Substitutions in a nanobody designed against response regulator rcp1

The target was response regulator rcp1 from Planctomycetota, possibly a single domain of it.

Target sequence: MTEQNATVLIVEDDEVDVELVTRGLKKRSLPFGIHAMTDGSTALEFMRRKMPTDEQQRLIVLLDLNMPRMNGHEFLAELRRDESLRKTIVFVLTTSSLEADRSQAYDNNVAGYFVKSNMDGLLDMLGIYADHVEFPSLSSAG

Starting nanobody sequence, numbered sequentially rather than by an antibody scheme: QVQLQESGGGLVQPGGSLRLSCAASGTIIRLYPMGWYRQAPGKERELVASILLNGITLYAESVEGRFTISRDNVKNTLYLQMNSLKPEDTAMYYCRDLFEGSWGQGTQVTVSS

Predicted structure:
């Protein structure tokens, strides 16, 4: 197992929110590599064709649900259908607190669902995640 | 709207054990990431344990191997089993809903000989 830092892929169309996540990770001194993509289809293309293989092996996706063209639910569904990507660890970070959105994300095996007004809870949890030698995978937890 | 009520704190000797409970209402803890934080005197709150939607648990290095987070989905209750307690574990312990950020009122754990 290499000692490479984990990579965070932010899938979020709002550059202010991308900056807030990025600042939050830096403020906590979390040593993630960071990529940001502005919509789901661009993010999928990046993951399939452009992301270095070593980064893909230690990848966490932070996903907003409310995006134009391919929204977060569509992105997540496509991700879970792709044999090479279906085990990707995804945390939802969104403005939506609707039960339907949470239920749909849960049905697609997200690791967590966080509202943007409580971003610090997500970032604290990622701090513990970064301390682990080996990342837990969705398949090992069920 | 979310209400979290911690219990189970107390005074214990070094090497002892305690089990903290967090009874939840206004949320379904199976559906959200949950965590235990602690705050020692003069220090900031720190997350010490979390449990994710699929049951994966994560621990701060300072407590790994000694503390165990779990939940009972029927009782809608989060637990923290604390073994091999040290004076450094003395703190107010808080349960937190990591989805919306709701906090409990805390329960004091004091480890002293």
């Amino acid at each position: 197992m290499t000692e490479q830092n984990a990579t965070v892929l932010i899938v979020e169309d709002d550059e202010v929110d991308v900056e807030l996540v990025t600042r939050g990770l830096k403020k906590r001194s979390l040593p993630f590599g960071i990529h940001a993509m502005t919509d789901g289809s661009t993010a999928l293309e990046f993951m399939r064709r452009k992301m270095p293989t070593d980064e893909q092996q230690r990848l966490i996706v932070l996903l907003d649900l409310n995006m134009p063209r391919m929204n977060g639910h569509e992105f997540l569904a496509e991700l879970r259908r792709d044999e090479s990507l279906r085990k990707t660890i995804v945390f939802v970070l969104t403005t939506s607190s609707l039960e339907a959105d949470r239920s749909q994300a849960y049905d697609n095996n997200v690791a967590g669902y966080f509202v943007k007004s409580n971003m610090d809870g997500l970032l604290d949890m990622l701090g513990i995640y970064a301390d682990h030698v080996e990342f837990p995978s969705l398949s090992s937890a069920g | 709207q979310v209400q979290l009520q911690e219990s189970g704190g107390g005074l214990v000797q070094p090497g002892g054990s305690l089990r903290l409970s967090c009874a939840a209402s206004g949320t379904i803890i199976r559906l959200y990431p949950m965590g235990w934080y602690r705050q020692a005197p003069g220090k900031e709150r720190e997350l010490v344990a979390s449990i994710l939607l699929n049951g994966i648990t994560l621990y701060a290095e300072s407590v790994e191997g000694r503390f165990t987070i779990s939940r009972d989905n029927v009782k809608n209750t989060l637990y923290l089993q604390m073994n091999s307690l040290k004076p450094e574990d003395t703190a107010m312990y808080y349960c937190r809903d990591l989805f919306e950020g709701s906090w409990g009122q805390g329960t004091q754990v004091t480890v002293s000989s």

All structures and binding effects described here were predicted by computation and are not experimental observations.

The first candidate changed isoleucine 56 to valine in the binder's CDR2. The starting design, which served as the baseline, could not be placed on the target with confidence, so Ile56 had no assignable partners. For the Val56 variant, the predicted binding affinity declined. Its placement was also uncertain, leaving no structural explanation, and Ile56 was kept.

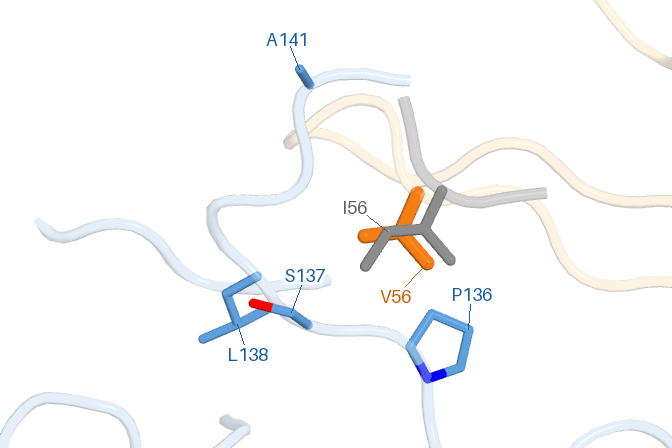
Isoleucine 56 to valine near target Pro136, Ser137, Leu138 and Ala141, with the old side chain in gray, the new one in orange and target residues in blue. Each close-up shows one of several predicted models, with close polar atoms joined by dashes; the description keeps to bonds found in a majority of the models.

The next candidate combined leucine 53 to valine with leucine 58 to isoleucine, both in CDR2, where neither leucine had reliable contacts. Relative to the baseline, the modelled affinity of this binder was lowered. The binding mode remained unresolved, and the loss could not be assigned to either substitution alone. Both leucines stayed.

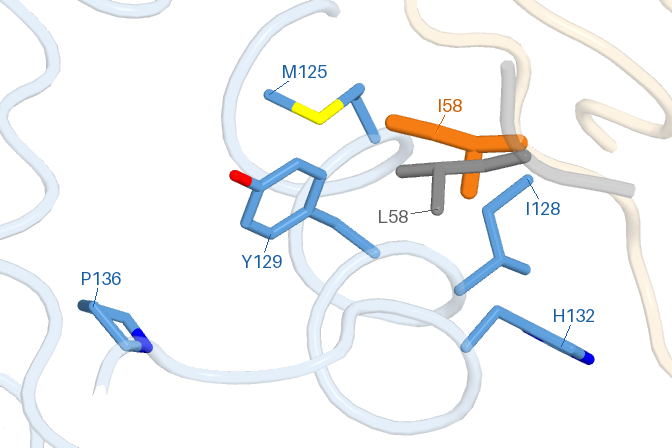
Leucine 58 to isoleucine, with target Met125, Ile128, Tyr129, His132 and Pro136.

Serine 50 to lysine was then paired with asparagine 54 to phenylalanine, again at CDR2 positions without defined partners. This variant's computed affinity appeared lower than that of the baseline. The pair added a positive charge and an aromatic ring, but no dependable complex emerged to show what either did, and neither was retained.

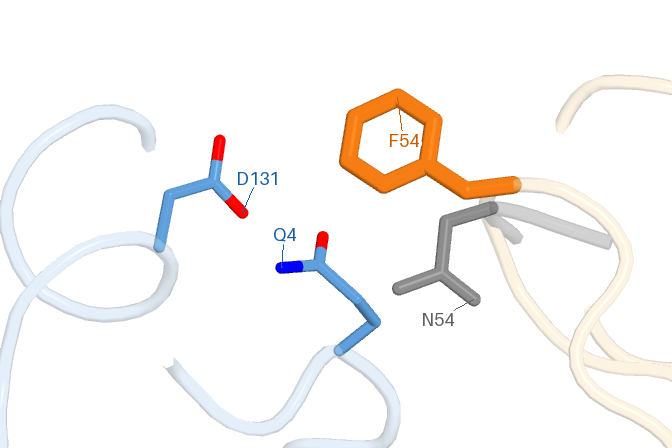
Asparagine 54 to phenylalanine near target Gln4 and Asp131, with the earlier binder superimposed on the variant's pose.

In CDR3, phenylalanine 99 was changed to threonine. The contacts of Phe99 were likewise undetermined. The predicted effect on binding, judged against the baseline, was a large improvement. The nanobody now adopted a confident pose, in which Thr99 lay against target Tyr113, hydrogen-bonded to that residue's backbone and formed a main-chain hydrogen bond with target Val115. Both partners belong to a β-strand. A small side chain bearing a hydroxyl probably let CDR3 approach and pair with the strand's polar backbone, which a bulky phenyl ring may have obstructed. This candidate became the baseline.

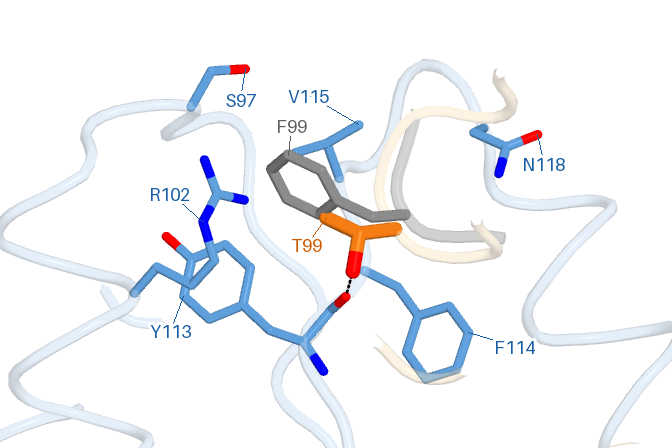
Phenylalanine 99 to threonine, with target Ser97, Arg102, Tyr113, Phe114, Val115 and Asn118.

Proline 33 to arginine altered a CDR1 residue that rested on target Phe114, in the same strand. For the Arg33 variant, the expected affinity declined sharply. The binder could no longer be positioned reliably. A long, charged side chain was presumably hard to accommodate where a compact, nonpolar one had met the aromatic ring. The substitution was discarded.

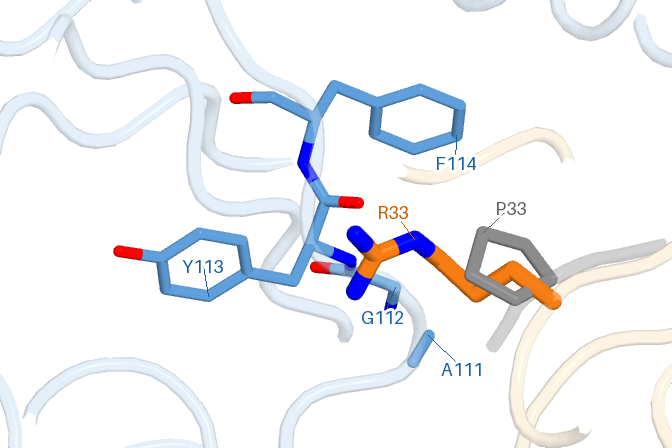
Proline 33 to arginine, superimposed on the baseline's pose, with target Ala111, Gly112, Tyr113 and Phe114.

Another CDR1 candidate changed arginine 30 to phenylalanine. Arg30 had lain against Tyr106, on a target helix. Relative to the baseline, predicted affinity was lowered. Phe30 only grazed the tyrosine, suggesting that the rigid ring could not follow the path of the longer, flexible arginine. An aromatic partner on the target was evidently no guarantee of ring stacking, and Arg30 remained.

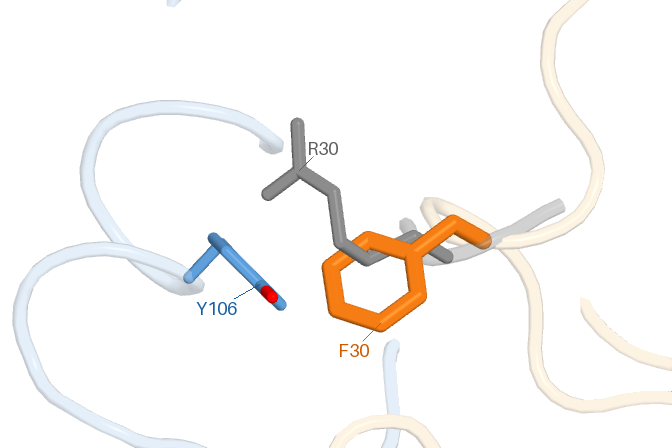
Arginine 30 to phenylalanine beside target Tyr106.

Leucine 53 to isoleucine was examined next. In the baseline, this CDR2 leucine contacted target Tyr106, Val110, Ala111 and Gly112, and its backbone hydrogen-bonded to that of Ala111. The variant's modelled affinity appeared lower than the baseline's. Ile53 kept the hydrogen bond and most of the packing but lost target Val110. Elsewhere, binder Leu98 gained contact with target Gly121 but lost its backbone hydrogen bond to target Asn118, while binder Leu31 and Thr99 stopped packing against target Tyr106 and Tyr113, respectively. Moving the side-chain branch to the β-carbon, next to the backbone, may have shifted how the whole binder sat. Leucine was kept.

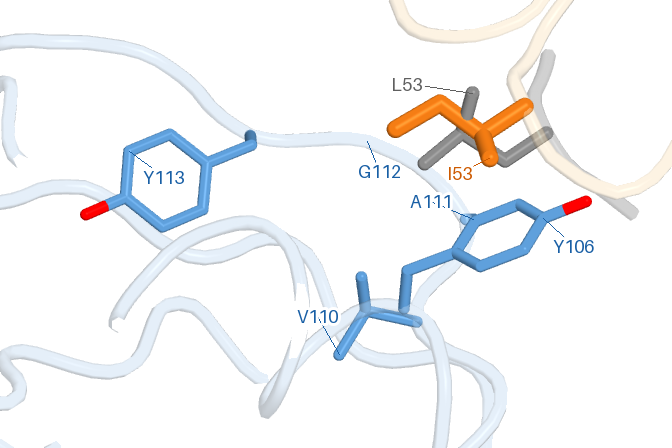
Leucine 53 to isoleucine, with target Tyr106, Val110, Ala111, Gly112 and Tyr113.

Leucine 31 to alanine shortened another CDR1 side chain that touched target Tyr106. Judged against the baseline, the computed effect on binding was a reduction. Ala31 made no persistent contact with the target, most likely because a methyl group could not reach the tyrosine ring. The baseline was unchanged.

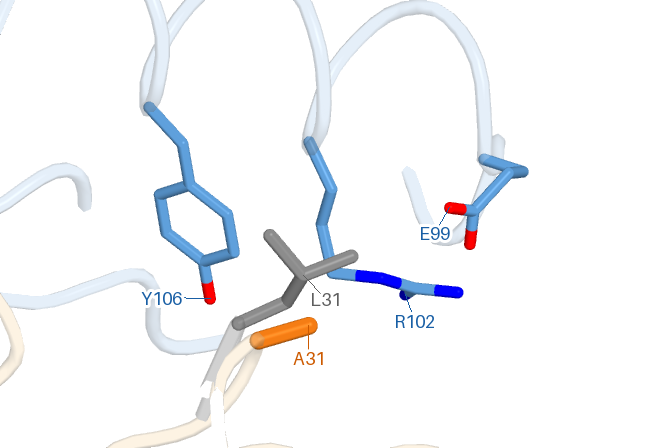
Leucine 31 to alanine, with target Glu99, Arg102 and Tyr106.

Leucine 53 to valine was then tested alone, replacing the residue that spanned target Tyr106 and Val110 through Gly112. For the Val53 variant, the predicted affinity declined steeply. Only the contact with Tyr106 survived at this position, and the backbone hydrogen bond to target Ala111 disappeared. Binder Leu31, Asn54 and Leu58 also came away from target Tyr106, Ala111 and Met125, respectively. Valine shares the β-branch of isoleucine but is shorter, so it plausibly combined an awkward shape with insufficient reach. It was not adopted.

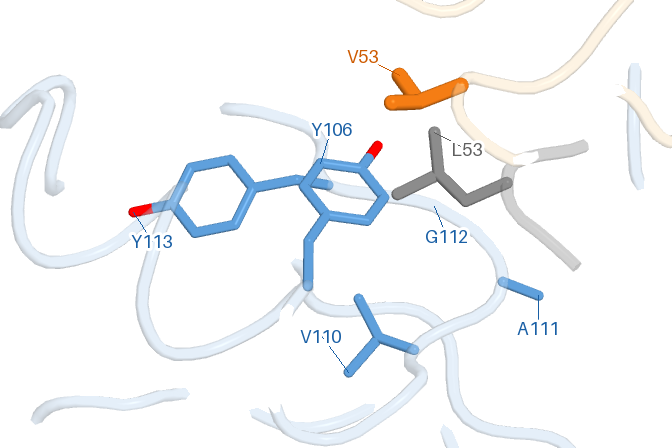
Leucine 53 to valine, with target Tyr106, Val110, Ala111, Gly112 and Tyr113.

A double substitution in CDR1 comprised isoleucine 28 to leucine and leucine 31 to methionine. Ile28 had no stable partner, whereas Leu31 touched target Tyr106. Relative to the baseline, the expected affinity of this binder was raised. Leu28 stayed clear of the target, while Met31 contacted both Tyr106 and Ser103 on the target helix. The longer, flexible methionine may have covered more of that surface, consistent with the loss seen for alanine. However, neither substitution was tested alone, and an indirect contribution from Leu28 could not be excluded. Both were carried into the new baseline.

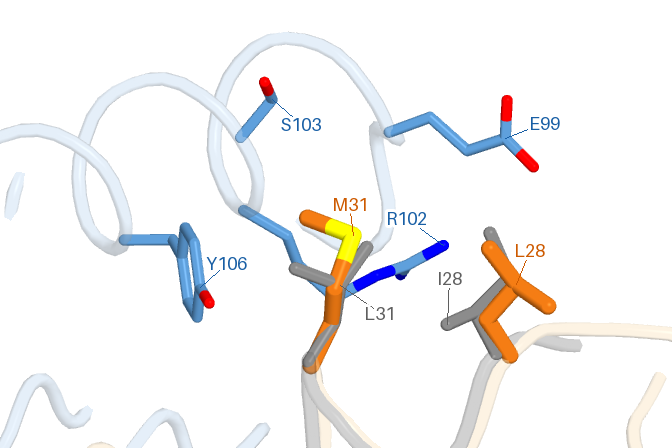
Leucine 31 to methionine and isoleucine 28 to leucine, with target Glu99, Arg102, Ser103 and Tyr106.

Proline 33 to valine was introduced on this background, in which the proline sat against target Gly112 and Phe114. The variant's computed affinity appeared higher than that of the baseline. Val33 had the same partners, and the differences lay elsewhere. Binder Tyr32 gained a hydrogen bond to target Arg102, binder Leu98 exchanged contact with target Phe114 for Gly121, and binder Leu47 lost contact with target Met125. Unlike arginine, valine remained compact and nonpolar, and removing the proline ring may have freed CDR1 to position Tyr32 more favorably. The baseline was updated to include Val33.

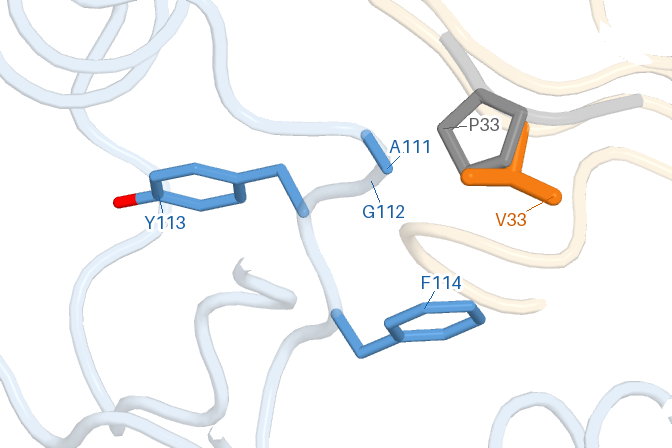
Proline 33 to valine, with target Ala111, Gly112, Tyr113 and Phe114.

Leucine 53 to asparagine placed a polar group in CDR2, where leucine now contacted target Tyr106, Ala111 and Gly112 and retained its backbone bond to Ala111. The modelled effect on binding, judged against the baseline, was approximately neutral. Asn53 lost the Tyr106 contact, preserved the others and added a hydrogen bond to the backbone of target Tyr113. The new bond may have offset the lost packing. Asparagine also branches at the γ-carbon, as leucine does, which suggested that shape mattered more here than hydrophobicity. Leu53 stayed in the baseline.

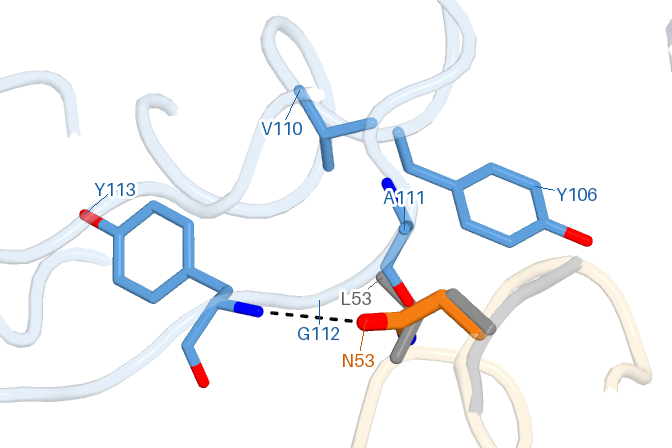
Leucine 53 to asparagine, with target Tyr106, Val110, Ala111, Gly112 and Tyr113.

Isoleucine 56 to threonine affected a CDR2 residue that had no lasting contact with the target. For the Thr56 variant, the predicted affinity held roughly steady. Threonine did not engage the target either, as expected for a position outside the interface. These contacts did not explain the earlier decline with valine, which had arisen in a design lacking a settled pose. Ile56 was retained.

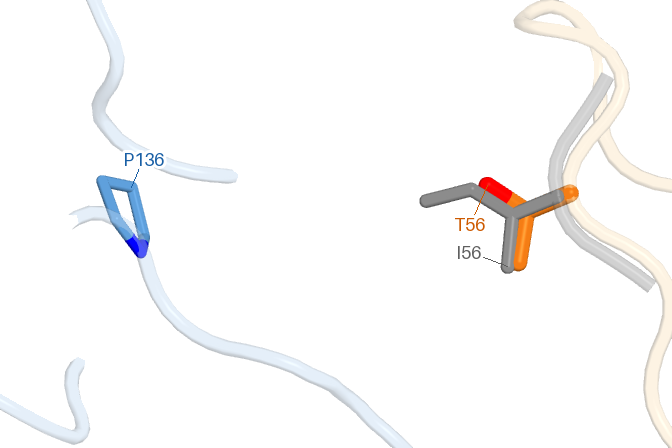
Isoleucine 56 to threonine near target Pro136.

Leucine 53 to phenylalanine enlarged the side chain lying on target Tyr106, Ala111 and Gly112. Relative to the baseline, computed affinity was neither appreciably raised nor lowered. Phe53 kept those partners and the backbone bond to Ala111, and it extended to target Arg102, Val110 and Tyr113. Binder Met31 also gained a backbone hydrogen bond to target Arg102. The contacts did not reveal why this wider coverage brought no benefit, although the result fitted a tolerance for residues without a β-branch. The baseline did not change.

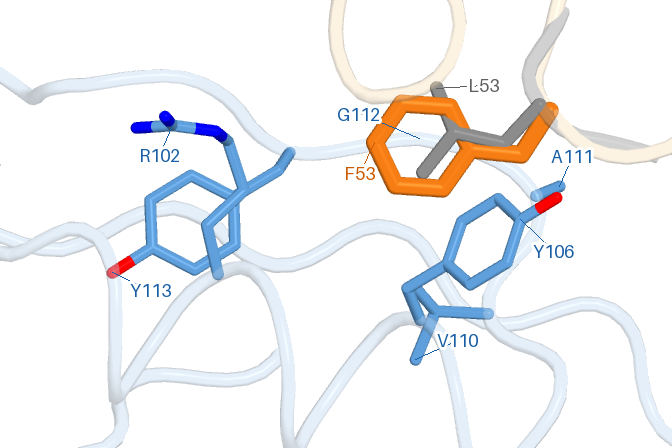
Leucine 53 to phenylalanine, with target Arg102, Tyr106, Val110, Ala111, Gly112 and Tyr113.

Leucine 58 to aspartate replaced a CDR2 residue nestled against Met125, Ile128 and Tyr129 on a target helix. The variant's predicted affinity appeared far lower than that of the baseline. No credible pose was found. Burying a carboxylate against this largely nonpolar patch would probably have cost both the leucine's packing and the charge's hydration. Leu58 was kept.

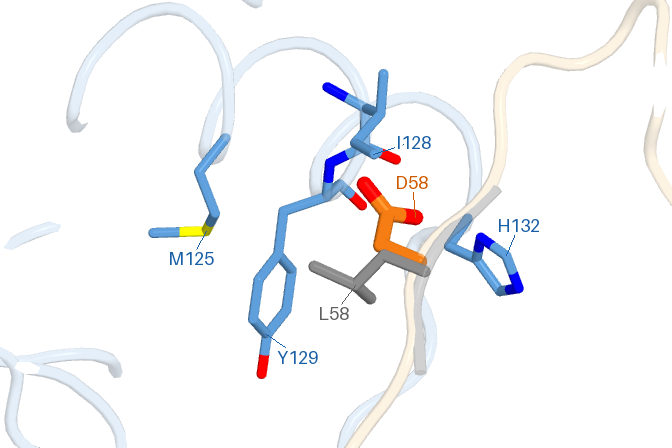
Leucine 58 to aspartate, superimposed on the baseline's pose, with target Met125, Ile128, Tyr129 and His132.

The best design overall carried isoleucine 28 to leucine, leucine 31 to methionine, proline 33 to valine and phenylalanine 99 to threonine. It had a confidently modelled interface and was predicted to bind far better than the starting nanobody.

Final nanobody sequence: QVQLQESGGGLVQPGGSLRLSCAASGTLIRMYVMGWYRQAPGKERELVASILLNGITLYAESVEGRFTISRDNVKNTLYLQMNSLKPEDTAMYYCRDLTEGSWGQGTQVTVSS

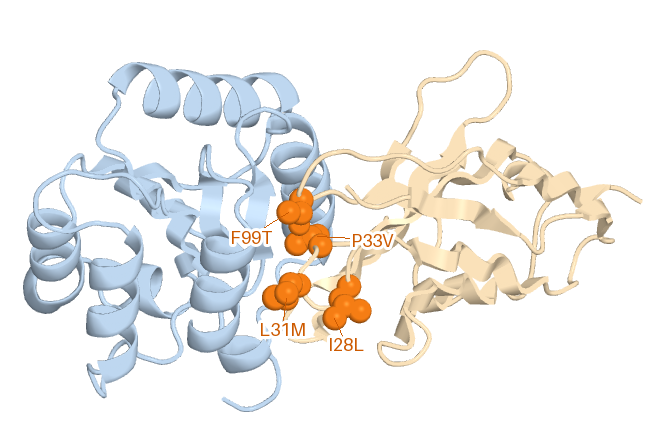
The final complex, with the target in pale blue, the binder in pale orange and side chains that differ from the start as orange spheres.

Taken together, the predictions favored a binder that paired with the target's backbone around Ala111 to Val115 and covered the neighboring helices with nonpolar side chains. Binder position 99 did best with a small hydrogen-bonding threonine, and position 33 with a compact valine against target Phe114. Position 53 accepted leucine, asparagine or phenylalanine, each preserving the backbone bond to target Ala111. Target Tyr106 was best served by long, flexible residues, namely binder Arg30 and leucine or methionine at position 31, while the patch at target Met125, Ile128 and Tyr129 suited binder Leu58.

The final model also included interactions at positions that were never varied. Binder Arg96 and Glu100 formed salt bridges with target Asp124 and Arg102, respectively, binder Tyr32 and Tyr37 hydrogen-bonded to target Arg102 and Asp124, and binder Leu47 and Leu52 added nonpolar packing. The predictions disfavored arginine at binder position 33, aspartate at 58, β-branched residues at 53, alanine at 31 and phenylalanine at 30 or 99.